The site on this archaeal S-adenosylmethionine decarboxylase poses a mixed chemical problem. A loop rich in isoleucine, alanine and proline offers hydrocarbon surface and backbone groups, while the helix beside it carries glutamates. A binder, here a nanobody, has to cover the nonpolar surface without leaving polar groups stranded.

Target sequence: MYFQTVILYCQVNEIPTPQEAESLLLQISERLSLIAIAPPEVFIYPHPERAYLIILPIGQSHLSFETWPETRTIRILIDSCKEIDVSILKEEIVKYFSTQTLKIEEMVTRWP

Starting nanobody: EVQLVESGGGLVQAGGSLRLSCVASGIIVSKVIMAWYRQPPGNERDWVATIQSDETLYADSVKGRFTVSRDNAKNTLYLQMNSLEPEDTATYYCWDIRNKIWGQGTLVTVSS

Predicted structure:
Amino acid sequence: MYFQTVILYCQVNEIPTPQEAESLLLQISERLSLIAIAPPEVFIYPHPERAYLIILPIGQSHLSFETWPETRTIRILIDSCKEIDVSILKEEIVKYFSTQTLKIEEMVTRWP
Amino acid sequence: EVQLVESGGGLVQAGGSLRLSCVASGIIVSKVIMAWYRQPPGNERDWVATIQSDETLYADSVKGRFTVSRDNAKNTLYLQMNSLEPEDTATYYCWDIRNKIWGQGTLVTVSS
């Protein structure tokens, strides 16, 4: 069975609101043909203040969006049982935030 | 204001068919992510199907028996349910995933 995890870190000029981040996650899921099965849910972290996590369930996996306001960092994680086109993810993030300060890490595993 | 109204539920014998309707106002069903959920009596809501753009995804329990479609002129989402089983007994809801809005539901009861 195929598993792929993609993690994107990005430094941004301004952390988006939770509503803006929800819309971005849904747009990313549509561009990657990852079909949502429930609405995104927002969770506020106790620390640091105003940091949040958004989880978007898809088919047999999920996407998440996390923020670190003190470093103006966002982190997007995508778990998938099908191949993810990382260039599309990068394109969406660069377009949305108008930034080139990002790092992408990827893990692919076949199990068993 | 967005409103979703489900209809078409009722009592049906196992092996029978029903078509559920979800009439939407305040949104355009072809431009949003729409899903069907169901809540069996005394249980949590279960995802049934999503239509996203022109792609559909079904829960394994209904695959091959249920079909989602849209009538854009009537701004209506449909769920065609065939080969119904007692385990399909539930209140069925349509959802606008992007706007986090769902209707009041329509009850489907499948008798042995």

All structures here are computed, as is every verdict on whether binding rises, falls or holds. Numbering runs sequentially along each chain and follows no antibody scheme.

At the outset, the nanobody's CDR2 gathers around target Ile35 and Ala36, while its CDR3 lies over Ala38 and Pro39 and reaches the helix. Framework residues Tyr37 and Trp47 meet target Ile37.

## Candidate 1: I33H + E55T

Binder Ile33, in CDR1, rests against target Glu30, and Glu55, in CDR2, against target Ile35. Compared with the starting design, the variant is predicted to bind worse. It has no reliable placement on the target, so neither new contacts nor the responsible replacement can be identified.

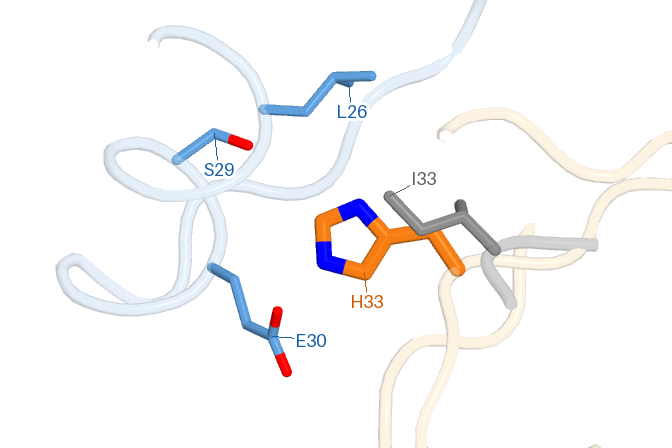
I33H near target Leu26, Ser29 and Glu30, with the old side chain gray, the new one orange and target residues blue. These views use one predicted model apiece and draw its polar contacts as dashes; the text follows the consensus of the predictions, so the two can differ.

## Candidate 2: T56N + I97L + R98K

Binder Thr56 grazes target Ile35, Ile97 covers Ala36, Ala38 and Pro39, and Arg98 lies on Leu26 while forming a salt bridge with Glu30. With these replacements, the modelled complex weakens. No convincing pose emerges. Leucine and lysine preserve the chemical character of their positions, so altered shape may be at fault, though Asn56 could also contribute.

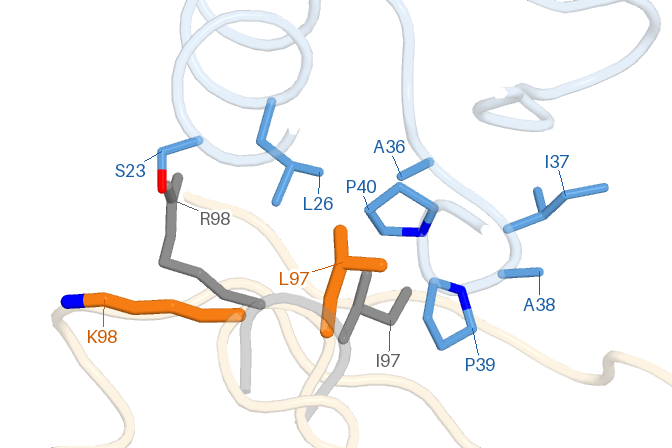
I97L + R98K overlaid on the earlier pose, near target Leu26 and Ala36 to Pro40.

## Candidate 3: E55K + R98T

Binder Glu55 leans on target Ile35, and Arg98 contacts Leu26 and pairs with Glu30. The variant shows better predicted binding and becomes the best design so far.

Lys55 keeps the Ile35 contact and also packs against and hydrogen-bonds to target Ser33, while Thr98 only brushes Leu26. Target Glu30 loses its salt bridge and its packing with binder Ile33 and Gln52, but gains a hydrogen bond from Ser53. That salt bridge is evidently dispensable here. Removing a negative charge near an acidic helix may help, but the two replacements cannot be separated.

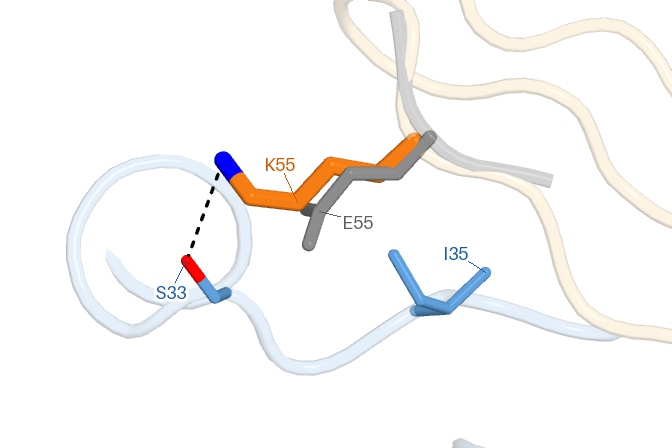
E55K beside target Ser33 and Ile35.

## Candidate 4: I33L + T50W + K55R

Binder Ile33 now touches target Ala36. Thr50 sits against Ile35 and hydrogen-bonds to the Ala36 backbone, and Lys55 contacts Ser33 and Ile35. Against the best design so far, computed binding is much worse, and the placement is uncertain. Tryptophan is the natural suspect, since it puts a large ring where a small residue closely approaches the target backbone.

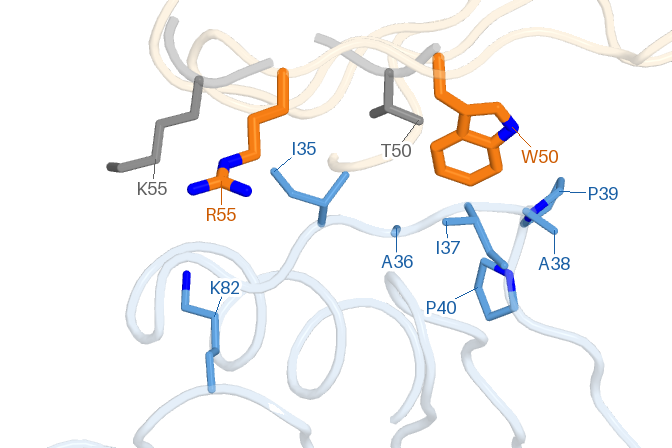
T50W + K55R with target Ile35 to Pro40 and Lys82.

## Candidate 5: T50L + L57I + K100N

Binder Thr50 and Leu57 share target Ile35, with Thr50 also bonded to the Ala36 backbone. Lys100 forms a salt bridge with Glu22, lies on Pro39 and hydrogen-bonds to the Pro40 backbone. Together the replacements weaken the predicted complex sharply, leaving no dependable pose. Leucine lacks threonine's hydroxyl, and asparagine lacks lysine's charge and reach, so polar contacts may fail at both ends of the loop.

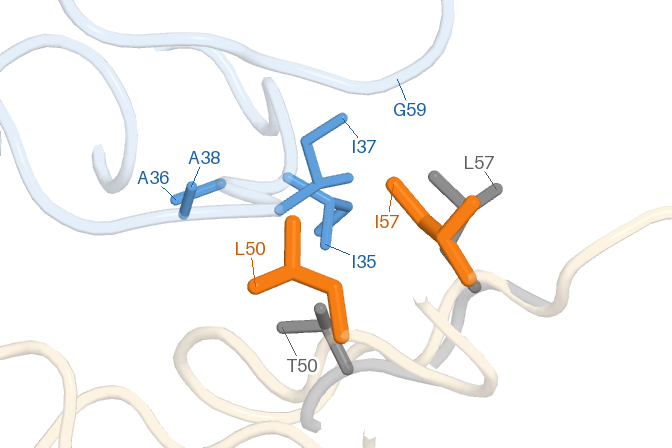
T50L + L57I overlaid on the earlier pose, near target Ile35 to Ala38 and Gly59.

## Candidate 6: I33A + S53G + W95V

Binder Ile33 touches target Ala36, Ser53 hydrogen-bonds to Glu30, and Trp95 covers Ala38 and Pro39. This variant shows improved binding in the model, and all three replacements are carried forward.

Ala33 has no stable partner, Gly53 hardly reaches Glu30, and Val95 just skims Pro39. Elsewhere, binder Gln52 trades its hydrogen bond to the Leu34 backbone for one to Ser29, Thr98 settles on Leu26, and Lys100 adds packing on Pro40, although Lys55 slips off Ser33. Trimming side chains may let their neighbors seat better.

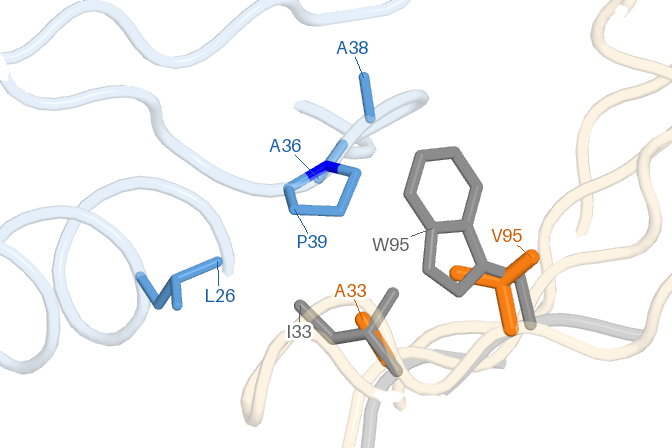
W95V + I33A near target Leu26, Ala36, Ala38 and Pro39.

## Candidate 7: T50L + Q52W + K100Y

Binder Thr50 and Gln52 both contact target Ile35 and hydrogen-bond to the Ala36 backbone. Gln52 also bonds to Ser29, while Lys100 links Glu22 with Pro39 and Pro40. Binding is computed to be far worse than for the best design so far. No clear binding mode is found, plausibly because bulkier, more hydrophobic side chains cannot reproduce these polar contacts.

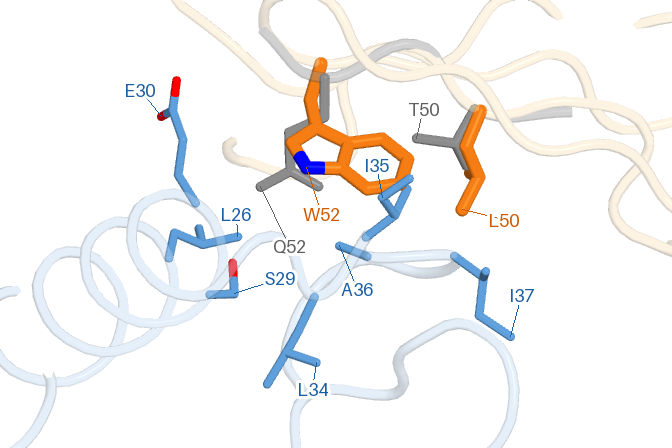
Q52W + T50L overlaid on the earlier pose, near target Ser29, Glu30, Ile35 and Ala36.

## Candidate 8: T50N + G53N + K100R

Binder Thr50 holds target Ile35 and the Ala36 backbone, Gly53 grazes Glu30, and Lys100 bridges Glu22 and the prolines. With these replacements the modelled complex becomes much weaker and its arrangement unresolved. Asparagine keeps position 50 polar and arginine keeps position 100 positive, which suggests that geometry also matters, unless the added bulk at 53 is responsible.

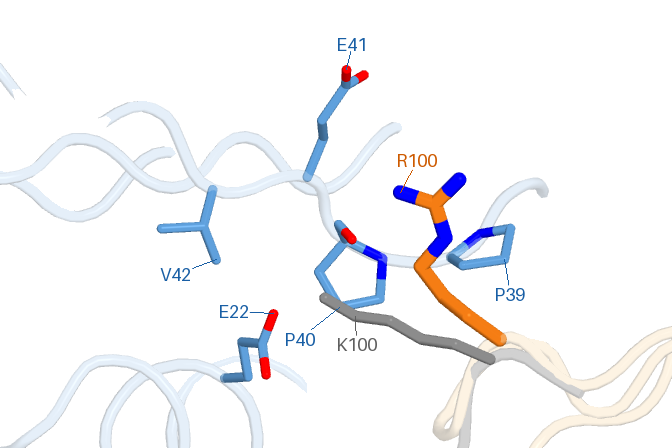
K100R overlaid on the earlier pose, near target Glu22 and Pro39 to Val42.

## Candidate 9: T56M + L57G + I97R

Binder Thr56 lightly touches target Ile35, Leu57 rests on it, and Ile97 now spans Ala36 through Pro39. The variant shows far poorer predicted binding, with no trustworthy pose. Glycine removes part of the cover over Ile35, and arginine brings a charge onto a nonpolar patch. Either could be costly.

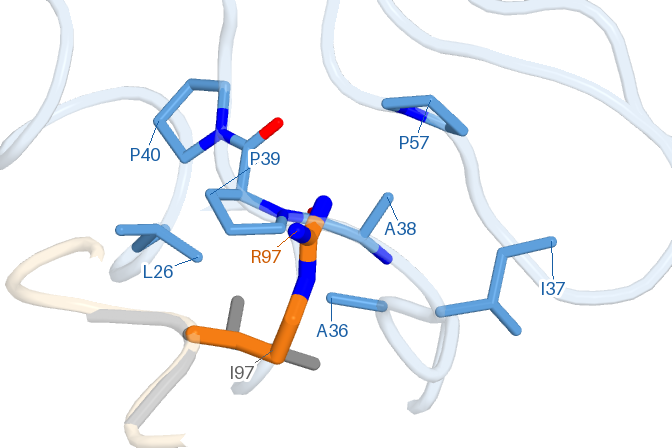
I97R overlaid on the earlier pose, near target Leu26 and Ala36 to Pro40.

## Candidate 10: I97V

Binder Ile97 lies along target Ala36, Ile37, Ala38 and Pro39, and valine is one carbon shorter. Set against the best design so far, the variant is predicted to bind much worse. Val97 still meets Ala38 and Pro39 but no longer reaches Ala36 or Ile37. Since nothing else is replaced, isoleucine's extra reach appears to be important for filling this space.

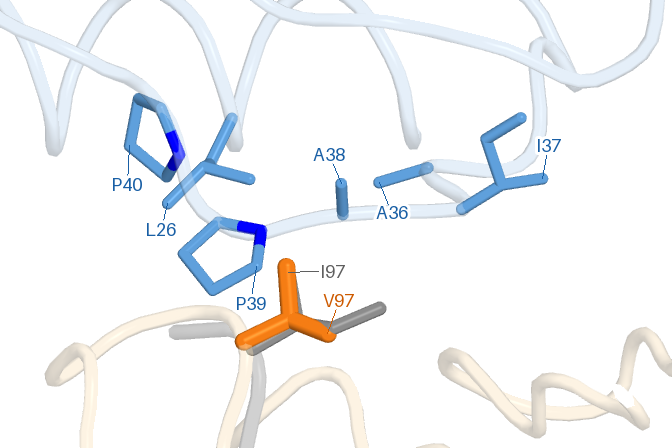
I97V near target Leu26 and Ala36 to Pro40.

## Candidate 11: T50Y

Binder Thr50 nestles against target Ile35 and hydrogen-bonds to the Ala36 backbone. Owing to T50Y alone, the computed complex weakens greatly, and the nanobody finds no settled position. Tyrosine retains a hydroxyl, but at the far end of a ring. A need for threonine's compact shape and nearby hydroxyl would also fit the results with tryptophan, leucine and asparagine.

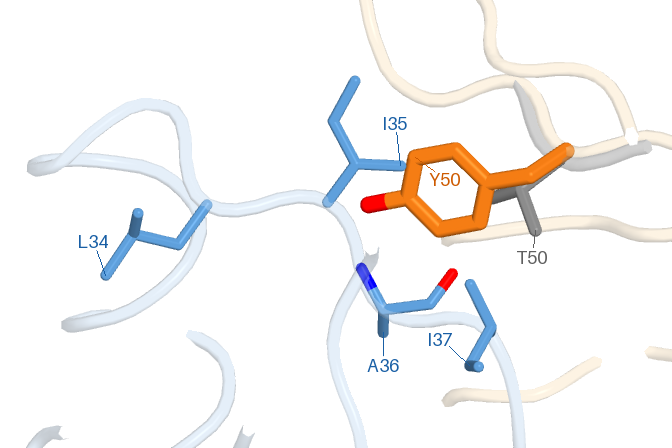
T50Y overlaid on the earlier pose, near target Leu34 to Ile37.

## Candidate 12: Q52Y + K55T + I97W

Binder Gln52 bonds to target Ser29 and the Ala36 backbone and shares Ile35 with Lys55, while Ile97 covers Ala36 through Pro39. The variant shows much poorer binding in the model and cannot be placed with confidence. The aromatic rings may crowd the loop, although Thr55 could share the blame.

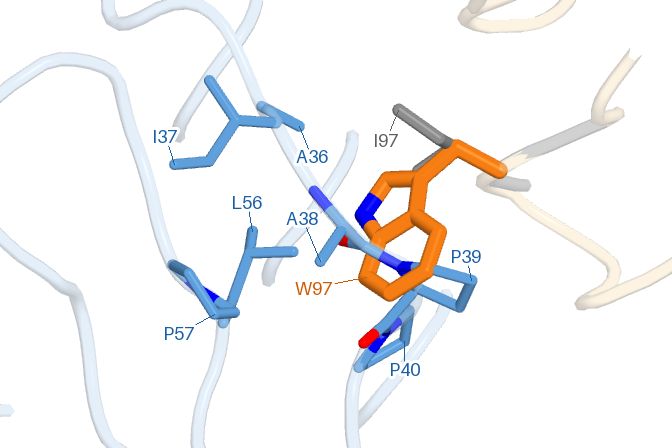
I97W overlaid on the earlier pose, near target Ala36 to Pro40, Leu56 and Pro57.

## Candidate 13: V95W

Binder Val95 only skims target Pro39, and this replacement restores the original tryptophan. Predicted binding is worse than for the best design so far. Trp95 regains its packing on Ala38 and Pro39, so the added contacts do not explain the result. The ring may keep neighboring residues from seating well, which supports W95V as a contributor to the earlier gain.

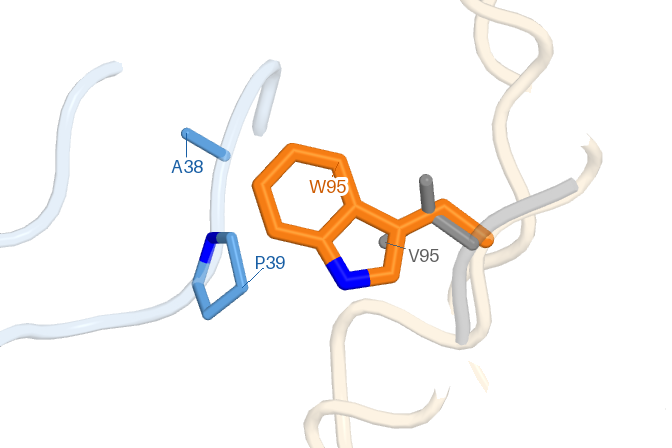
V95W beside target Ala38 and Pro39.

## Candidate 14: Q52F + I97V + K100I

Binder Gln52 contacts target Ser29, Ile35 and Ala36, Ile97 spans Ala36 through Pro39, and Lys100 joins Glu22 to the prolines. With these replacements the predicted complex weakens severely and has no well-defined pose. I97V is already costly alone, and the other two remove side chains capable of hydrogen bonding, which probably compounds the damage.

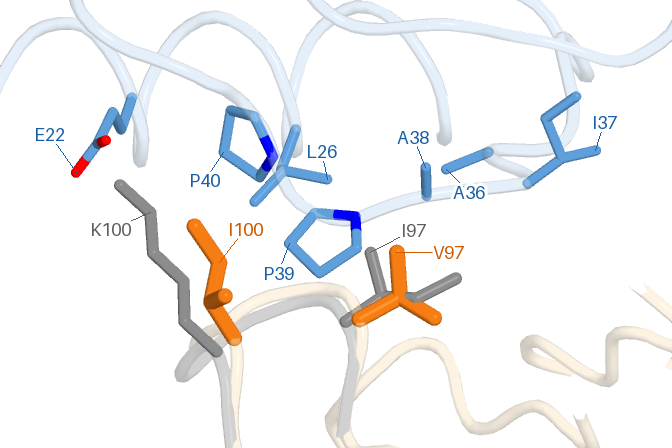
I97V + K100I overlaid on the earlier pose, near target Glu22 and Ala36 to Pro40.

## Candidate 15: L57F + V95L

Binder Leu57 rests on target Ile35, and Val95 brushes Pro39. The variant shows poorer computed binding. Phe57 keeps the Ile35 contact, Leu95 presses on Pro39, and Lys55 recovers its hydrogen bond to target Ser33. However, binder Ile97 loses Pro39 and Gln52 loses its bond to Ser29. A larger residue at 95 may compete with Ile97 for the proline, though Phe57 could also shift the fit.

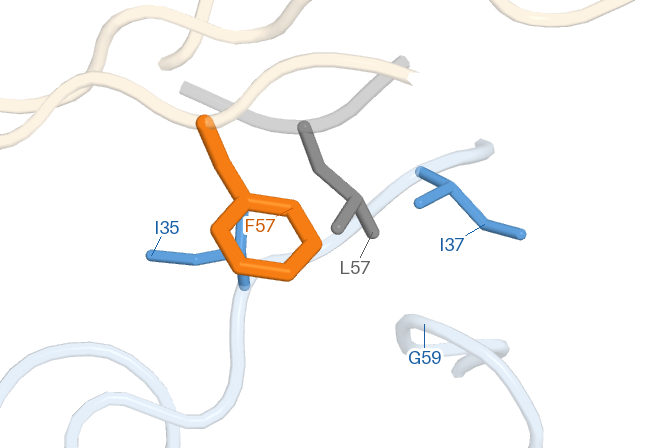
L57F near target Ile35, Ile37 and Gly59.

## Candidate 16: K55D + T56F + V95W

Binder Lys55 lies on target Ile35, Thr56 grazes it, and Val95 grazes Pro39. Relative to the best design so far, binding is predicted to be far worse. Asp55 keeps Ile35 and hydrogen-bonds to Ser33, Phe56 remains peripheral, and Trp95 covers Ala38 and Pro39. The drop exceeds that of V95W alone, and these contacts do not account for it. One possibility is repulsion between Asp55 and target Glu30.

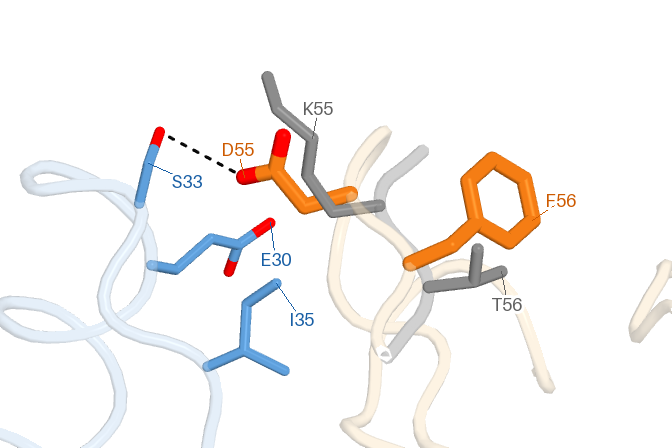
K55D + T56F near target Glu30, Ser33 and Ile35.

## Candidate 17: D54G

Binder Asp54, in CDR2, has no lasting contact with the target. Owing to D54G, the modelled complex strengthens, and this becomes the best design so far. Gly54 has no partner either, but neighboring Lys55 again packs against target Ser33. The benefit is presumably indirect: glycine may ease the CDR2 turn, and it removes a negative charge from a loop facing an acidic helix.

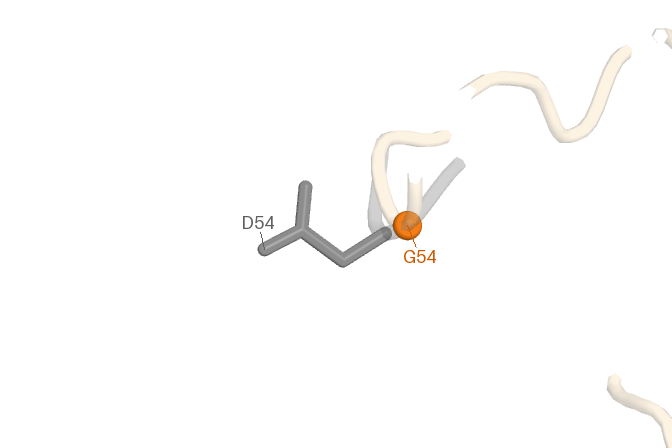
D54G, with no target residue close enough to be drawn.

## Candidate 18: I97K + K100R

Binder Ile97 covers target Ala36 through Pro39, while Lys100 pairs with Glu22, lies on Pro39 and Pro40, and bonds to the Pro40 backbone. The variant shows far poorer predicted binding and no credible pose. Lys97 would probably bury a charge against nonpolar residues, so the separate effect of Arg100 remains unknown.

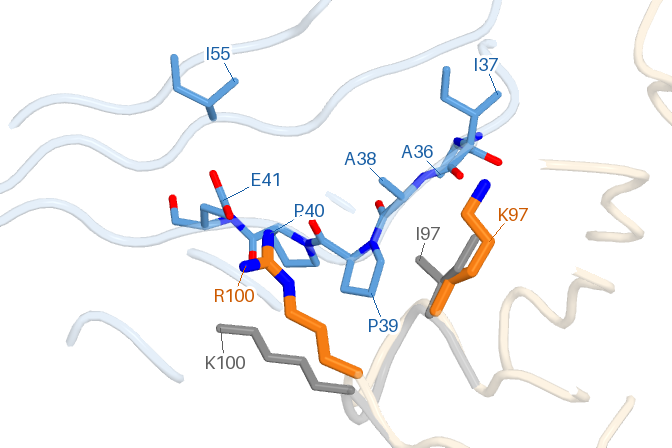
I97K + K100R overlaid on the earlier pose, near target Ala36 to Glu41.

## What the target wants

The best design overall is candidate 17, carrying I33A + S53G + D54G + E55K + W95V + R98T. It is predicted to bind far better than the starting nanobody, with moderate confidence in the modelled interface.

Final nanobody: EVQLVESGGGLVQAGGSLRLSCVASGIIVSKVAMAWYRQPPGNERDWVATIQGGKTLYADSVKGRFTVSRDNAKNTLYLQMNSLEPEDTATYYCVDITNKIWGQGTLVTVSS

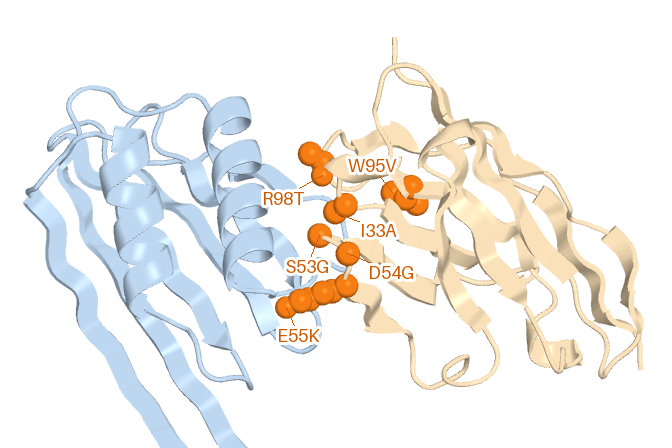
The whole final complex, with the target pale blue, the binder pale orange and side chains that differ from the start as orange spheres.

The predictions favor a close fit along the target loop from Ile35 to Pro40. The clearest requirements are binder Ile97, a branched hydrophobe long enough to span Ala36 through Pro39, and Thr50, a compact polar residue against Ile35 and the Ala36 backbone. Binder Gln52 adds hydrogen bonds to Ser29 and Ala36, and Lys100 links Glu22 to the prolines. Both look worth keeping, although neither is tested alone. Binder Lys55 and Leu57 cover Ile35, Thr98 meets Leu26, and the untested Tyr37 and Trp47 hold target Ile37.

Around this core, the predictions favor small residues at binder positions 54 and 95, and possibly 33 and 53, along with a CDR2 free of acidic side chains at 54 and 55. They argue against aromatic rings at 50, 52 and 95, against shortening, enlarging or charging 97, and against adding bulk simply to gain contacts.